Side-chain swaps in a nanobody against a cupin

Target, a cupin from Nitrosopumilales: MAAGVLVLQPGEEDTQEPHDSDEVYFIIQGNGFLKIKNKDYQISENTMYFVEKKAPHFFYGNSKELIVLYFFSGSDS

Starting nanobody, numbered sequentially along the chain: QVQLVESGGGSVQPGGSLRLSCVVSGYTSGTYLIGWFRQVPGKGLEWVSGIIWRGDNTYYADSVKGRFTISQDNAKNTVYLQMNSLKPEDTAMYYCAALLATTSRGDSESYWGKGTQVTVSS

Every structure and binding outcome here came from computational prediction, not measurement.

1. Bearing L33V in CDR1, the binder was predicted to bind much less strongly than the starting design, the first incumbent. Leu33 had rested against target Val5, and the variant had no reliable pose. Valine may have been too short to reach that hydrophobic surface.

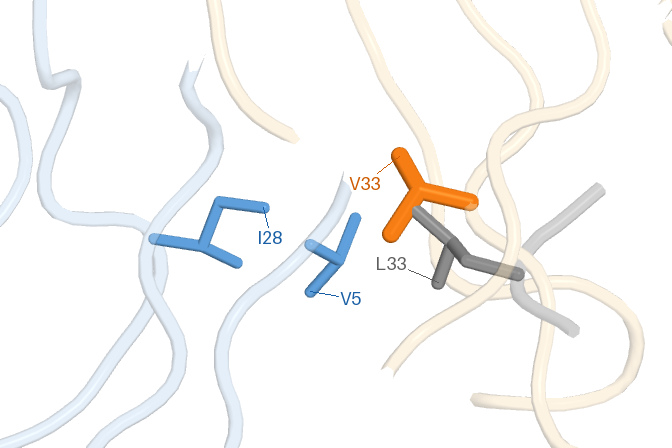
L33V near target Val5 and Ile28, with the old side chain gray, the new one orange and target residues blue. Dashes in these pictures mark polar contacts in a single prediction; some don't hold up in repeat predictions, and the text doesn't count them.

2. In the modelled complex, the CDR3 variant T102W was predicted to bind far less favorably than the incumbent. Thr102 had made backbone hydrogen bonds with the target strand at Val5 and Val7. No dependable placement emerged, perhaps because an indole could not fit beside the paired backbones.

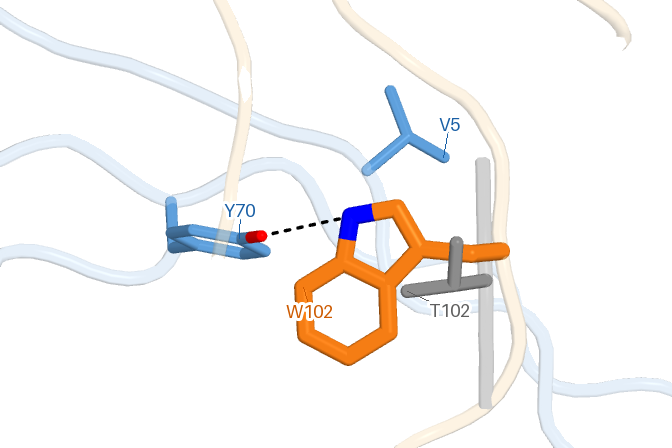
T102W with target Val5 and Tyr70.

3. Edited by S110P in CDR3, the binder was expected to bind much more weakly. Ser110 had sat against target Ala3. The new pose was uncertain, but proline's ring may have restricted the loop's shape there.

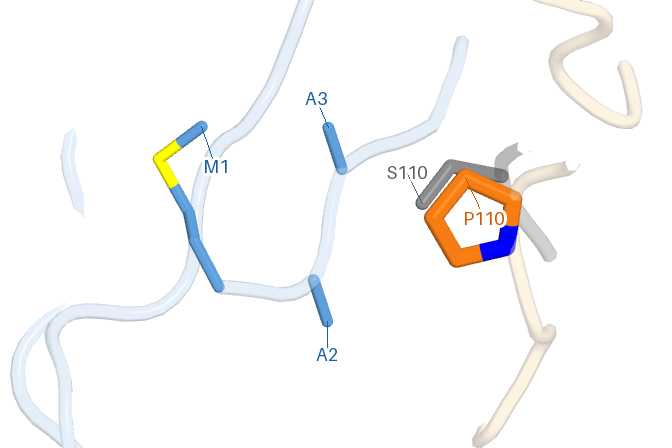
S110P with target Met1, Ala2 and Ala3.

4. Carrying Y59R in CDR2 and S110I, the binder had much weaker predicted binding. Tyr59 had covered target Ile28 and Ile67, a greasy patch that would plausibly suit a ring better than a charge. With two swaps and no trustworthy pose, neither could be blamed alone.

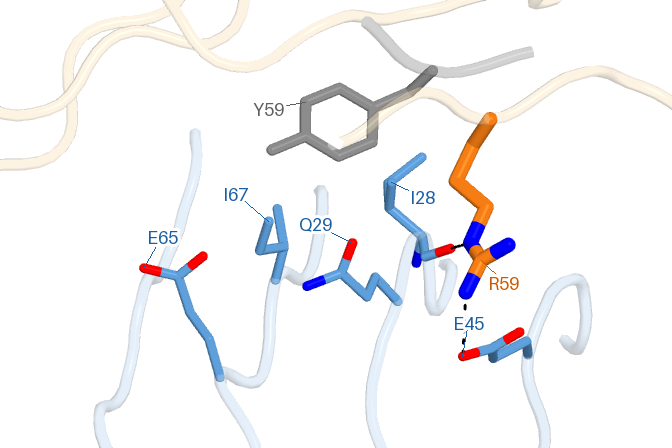
Y59R with target Ile28, Glu65 and Ile67.

5. In simulation, the CDR3 variant D107V was predicted to bind less favorably than the incumbent. Asp107 had only grazed target Tyr70, and the variant could not be placed reliably, so the contacts did not explain the loss.

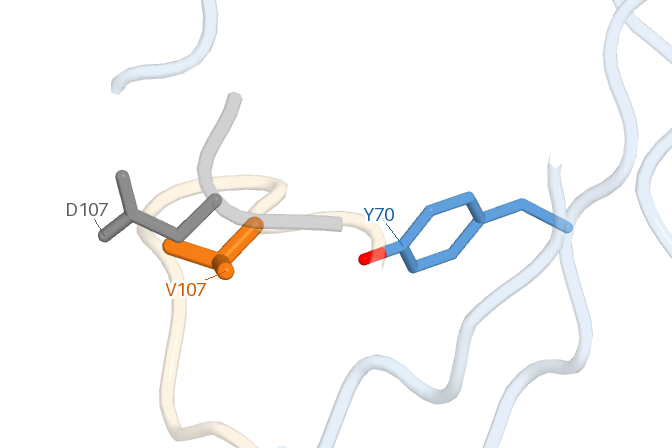
D107V with target Tyr70.

6. Once edited by S110R, the binder was expected to bind far less strongly. A long, charged side chain replaced the serine beside target Ala3, and no clear pose resulted. Space there was probably limited.

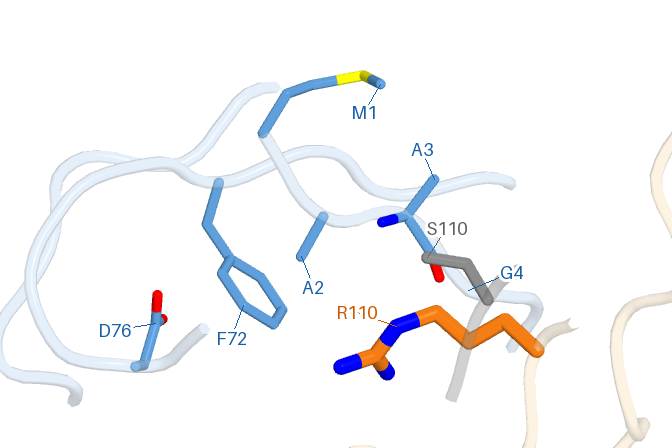
S110R with target Ala3, Phe72 and Asp76.

7. With L100T in CDR3, the binder was predicted to hold the target much less strongly. Leu100 had bonded to target Val5 backbone to backbone, and the variant's geometry was unresolved. A smaller, polar side chain may have supported the loop less well.

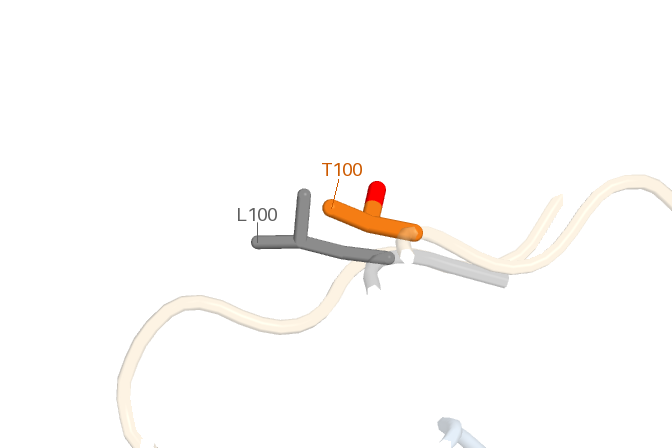
L100T, with no target residue near enough to draw.

8. The CDR3 variant S108L was computed to bind less favorably than the incumbent. Ser108 had nestled against target Tyr70 and Phe72. Leucine possibly crowded those rings, although no firm pose was available to show it.

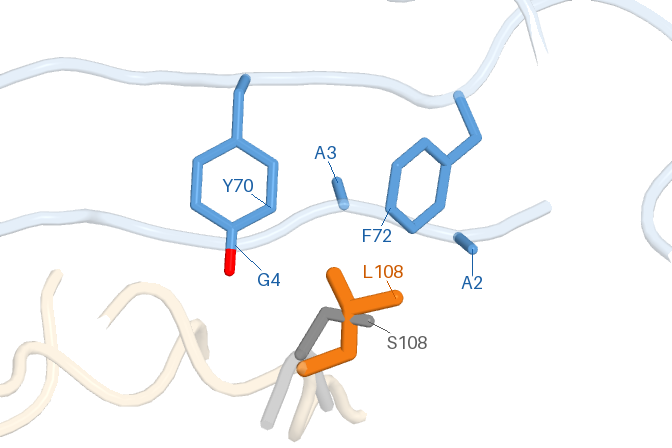
S108L with target Ala3, Tyr70 and Phe72.

9. Edited by T103K and R105V in CDR3, the binder was expected to bind more strongly, and this variant became the incumbent. Arg105 had contacted target Gln16, His19, Tyr70 and Phe72 and formed a salt bridge with Glu23. Val105 gave up the bridge and lay against target Leu6, Gln16, Tyr25 and Tyr70, a partly hydrophobic site that may have suited a compact nonpolar group. Lys103, like the threonine, only brushed the target. Binder Ser108 traded target Phe72 for Ala3 and gained a backbone hydrogen bond to Tyr70. Neither swap could take sole credit.

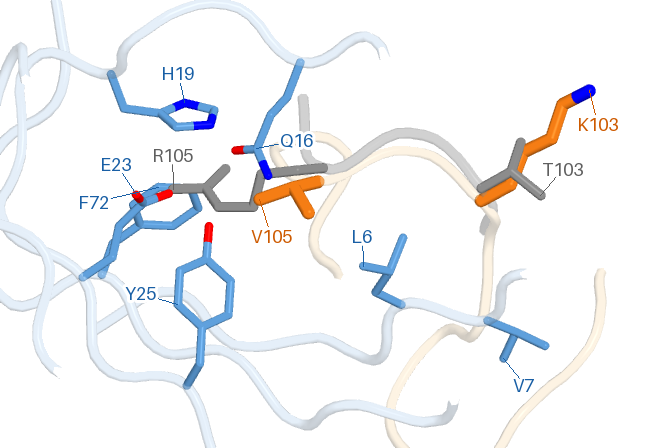
T103K and R105V with target Leu6, Gln16, Glu23 and Tyr25.

10. Bearing K103S and V105P, the binder was predicted to bind much less strongly. Ser103 gained a hydrogen bond to target Glu12, but Pro105 lacked valine's contact with target Tyr25. Backbone hydrogen bonds from binder Ser108 to target Tyr70 and from binder Glu109 to target Ala3 also disappeared, suggesting a disturbed loop.

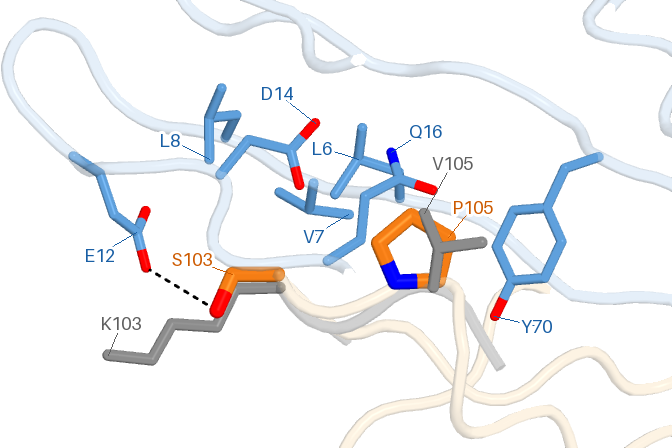
K103S and V105P with target Leu6, Glu12, Gln16 and Tyr70.

11. In the computed complex, the S110G variant was predicted to bind less favorably than the incumbent. Glycine kept little of serine's contact with target Ala3. Binder Ser108 and Glu109 also let go of that alanine, and Ser108 lost its bond to target Tyr70. New contacts, binder Leu99 on target Ala3 and a salt bridge from binder Lys103 to target Glu12, apparently did not compensate.

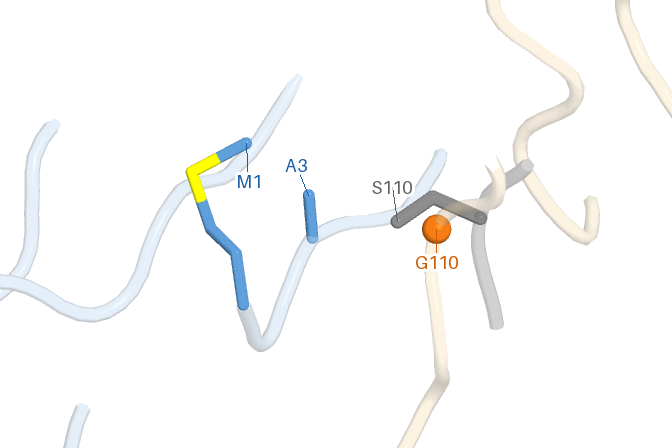
S110G with target Met1 and Ala3.

12. After the swaps L33Y and S110I, the binder was expected to bind far more weakly. Both enlarged side chains that had touched the target, at Val5 and Ala3 respectively, and no credible pose emerged. Crowding was plausible, but the tyrosine's own effect remained unknown.

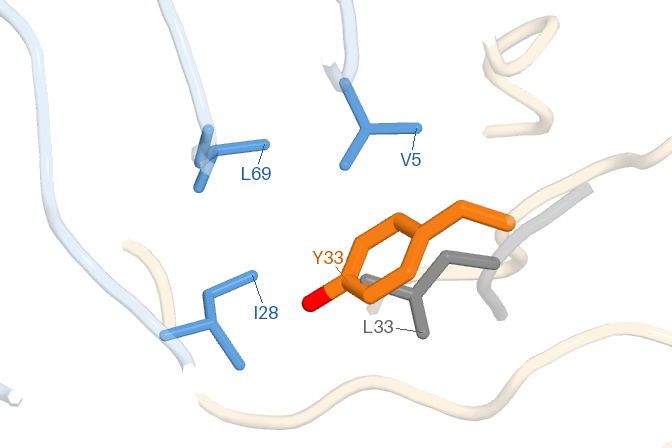
L33Y with target Val5, Ile28 and Leu69.

13. Carrying T31I in CDR1, the binder was predicted to bind more strongly, and the swap was kept. Neither Thr31 nor Ile31 touched the target consistently, so the effect seemed indirect. Binder Tyr32 gained target Val5 and Ile67, and framework Leu45 reached target Met1. Meanwhile binder Leu33, Phe37 and Trp47 lost target Val5, Leu69 and Ile28, respectively. The nanobody appeared to have resettled on the hydrophobic face.

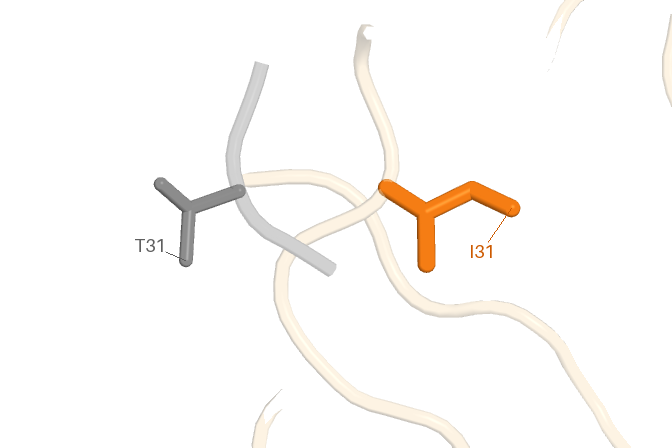
T31I, with the old binder laid onto the new pose and no target residue near enough to draw.

14. In simulation, the CDR3 variant G106I was predicted to bind less favorably than the incumbent. Gly106 had made a backbone hydrogen bond to target Tyr70, whereas Ile106 leaned on target Glu17. Binder Ser108 gained contact with target Tyr70, but the lost bond, or glycine's flexibility, may have mattered more.

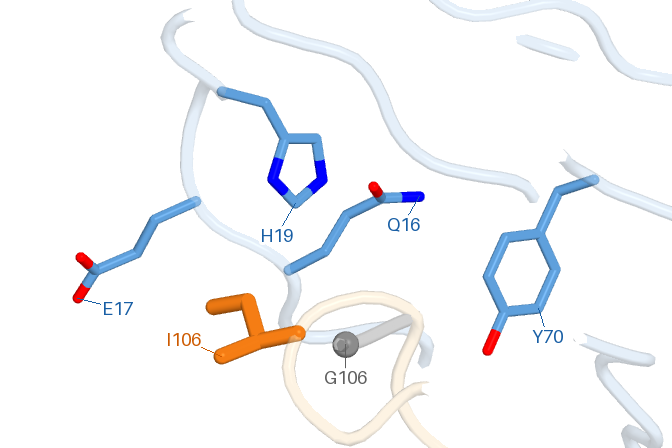
G106I with target Gln16, Glu17, His19 and Tyr70.

15. Edited by K103S and V105P, now alongside Ile31, the binder was expected to bind less strongly. In the incumbent, Lys103 had a salt bridge with target Glu12 and a hydrogen bond to the target's Val7 backbone, and Ser103 made neither. Pro105 lost valine's contact with target His19. Either swap could have contributed.

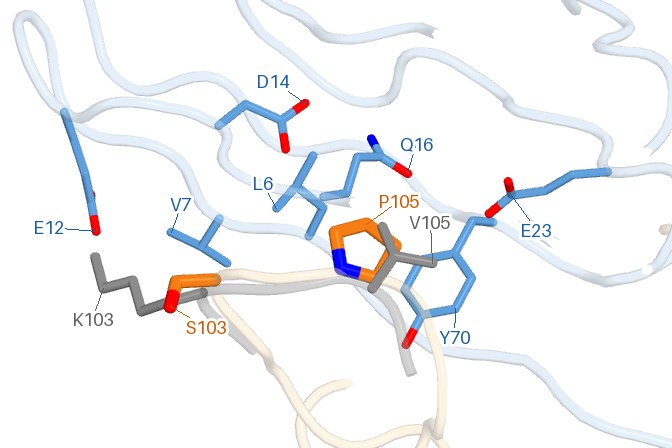
K103S and V105P with target Val7, Glu12, Gln16 and Tyr70.

16. Bearing L100F, the binder had stronger predicted binding and became the incumbent. Phe100 retained the backbone bond with target Val5, and binder Ser108 gained a hydrogen bond to target Tyr70. The ring added no target contact of its own. Taken with L100T, this suggested that hydrophobic bulk here braced CDR3.

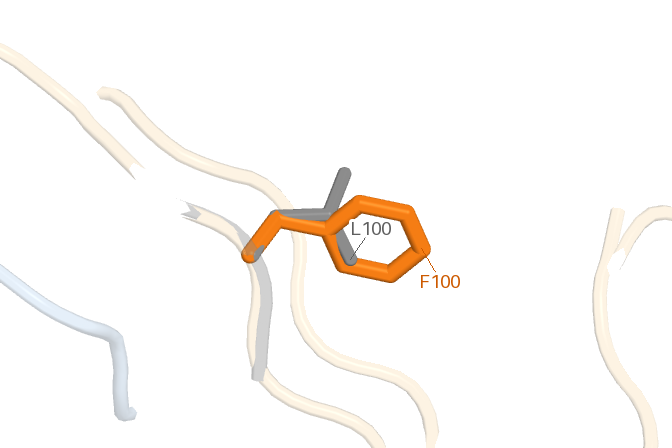
L100F, with no target residue near enough to draw.

17. In the modelled complex, the CDR3 variant S104V was predicted to bind far less favorably than the incumbent. Ser104 had only skimmed target Leu6 and Tyr70, and the variant had no settled pose. The contacts left so large a loss unexplained.

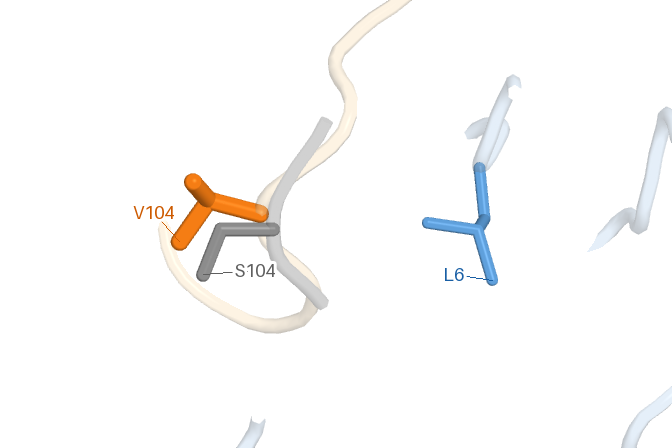
S104V with target Leu6.

18. Once edited by K103F, the binder was expected to bind much less strongly. Phe103 made only glancing contact with target Leu6 and Val7, losing lysine's salt bridge to Glu12 and hydrogen bond to Val7. This single swap suggested that those polar links mattered.

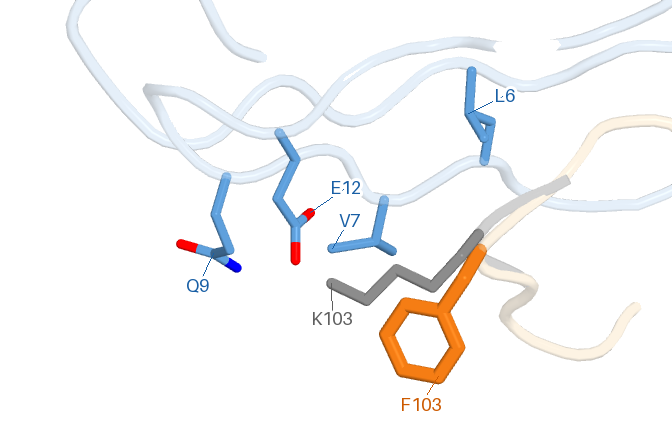
K103F with target Leu6, Val7, Gln9 and Glu12.

The best design carried T31I, L100F, T103K and R105V. Its predicted binding was far better than the starting nanobody's, with moderate confidence in the modelled interface.

Final sequence: QVQLVESGGGSVQPGGSLRLSCVVSGYTSGIYLIGWFRQVPGKGLEWVSGIIWRGDNTYYADSVKGRFTISQDNAKNTVYLQMNSLKPEDTAMYYCAALFATKSVGDSESYWGKGTQVTVSS

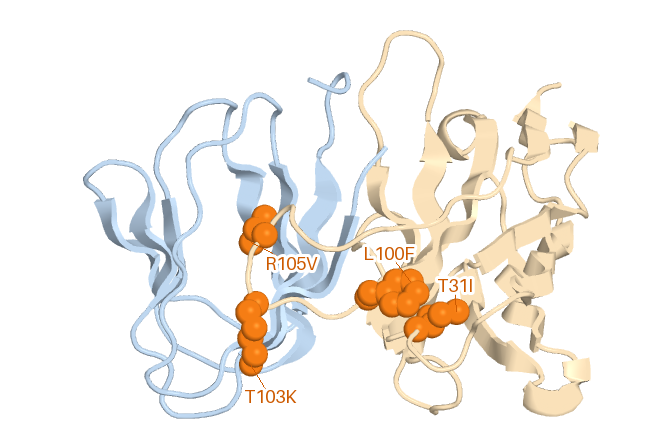
The final complex, with the target pale blue, the binder pale orange and side chains that differ from the start as orange spheres.

The predictions favored a binder that paired its CDR3 backbone, at Phe100 and Thr102, with target Val5 and Val7, and covered the neighboring hydrophobic face with aromatic and aliphatic side chains. Binder Tyr32, Leu33, Tyr59 and Leu99, with framework Phe37, Leu45 and Trp47, together covered target Val5, Phe26, Ile28, Ile67, Leu69 and Phe71. Binder Trp112 held the target's first residues.

Within CDR3, they favored lysine at 103 facing target Glu12, accompanied by a compact valine at 105 against target Leu6 and Tyr70. Small residues suited the close approaches: binder Gly106 and Ser108 at target Tyr70, and binder Ser110 at target Ala3. Larger hydrophobic residues at binder positions 31 and 100 seemed to help indirectly.

They disfavored every replacement tried for binder Ser110, added bulk at 102, 104, 106 or 108, valine at 33 or 107, threonine at 100, phenylalanine at 103, and serine at 103 combined with proline at 105.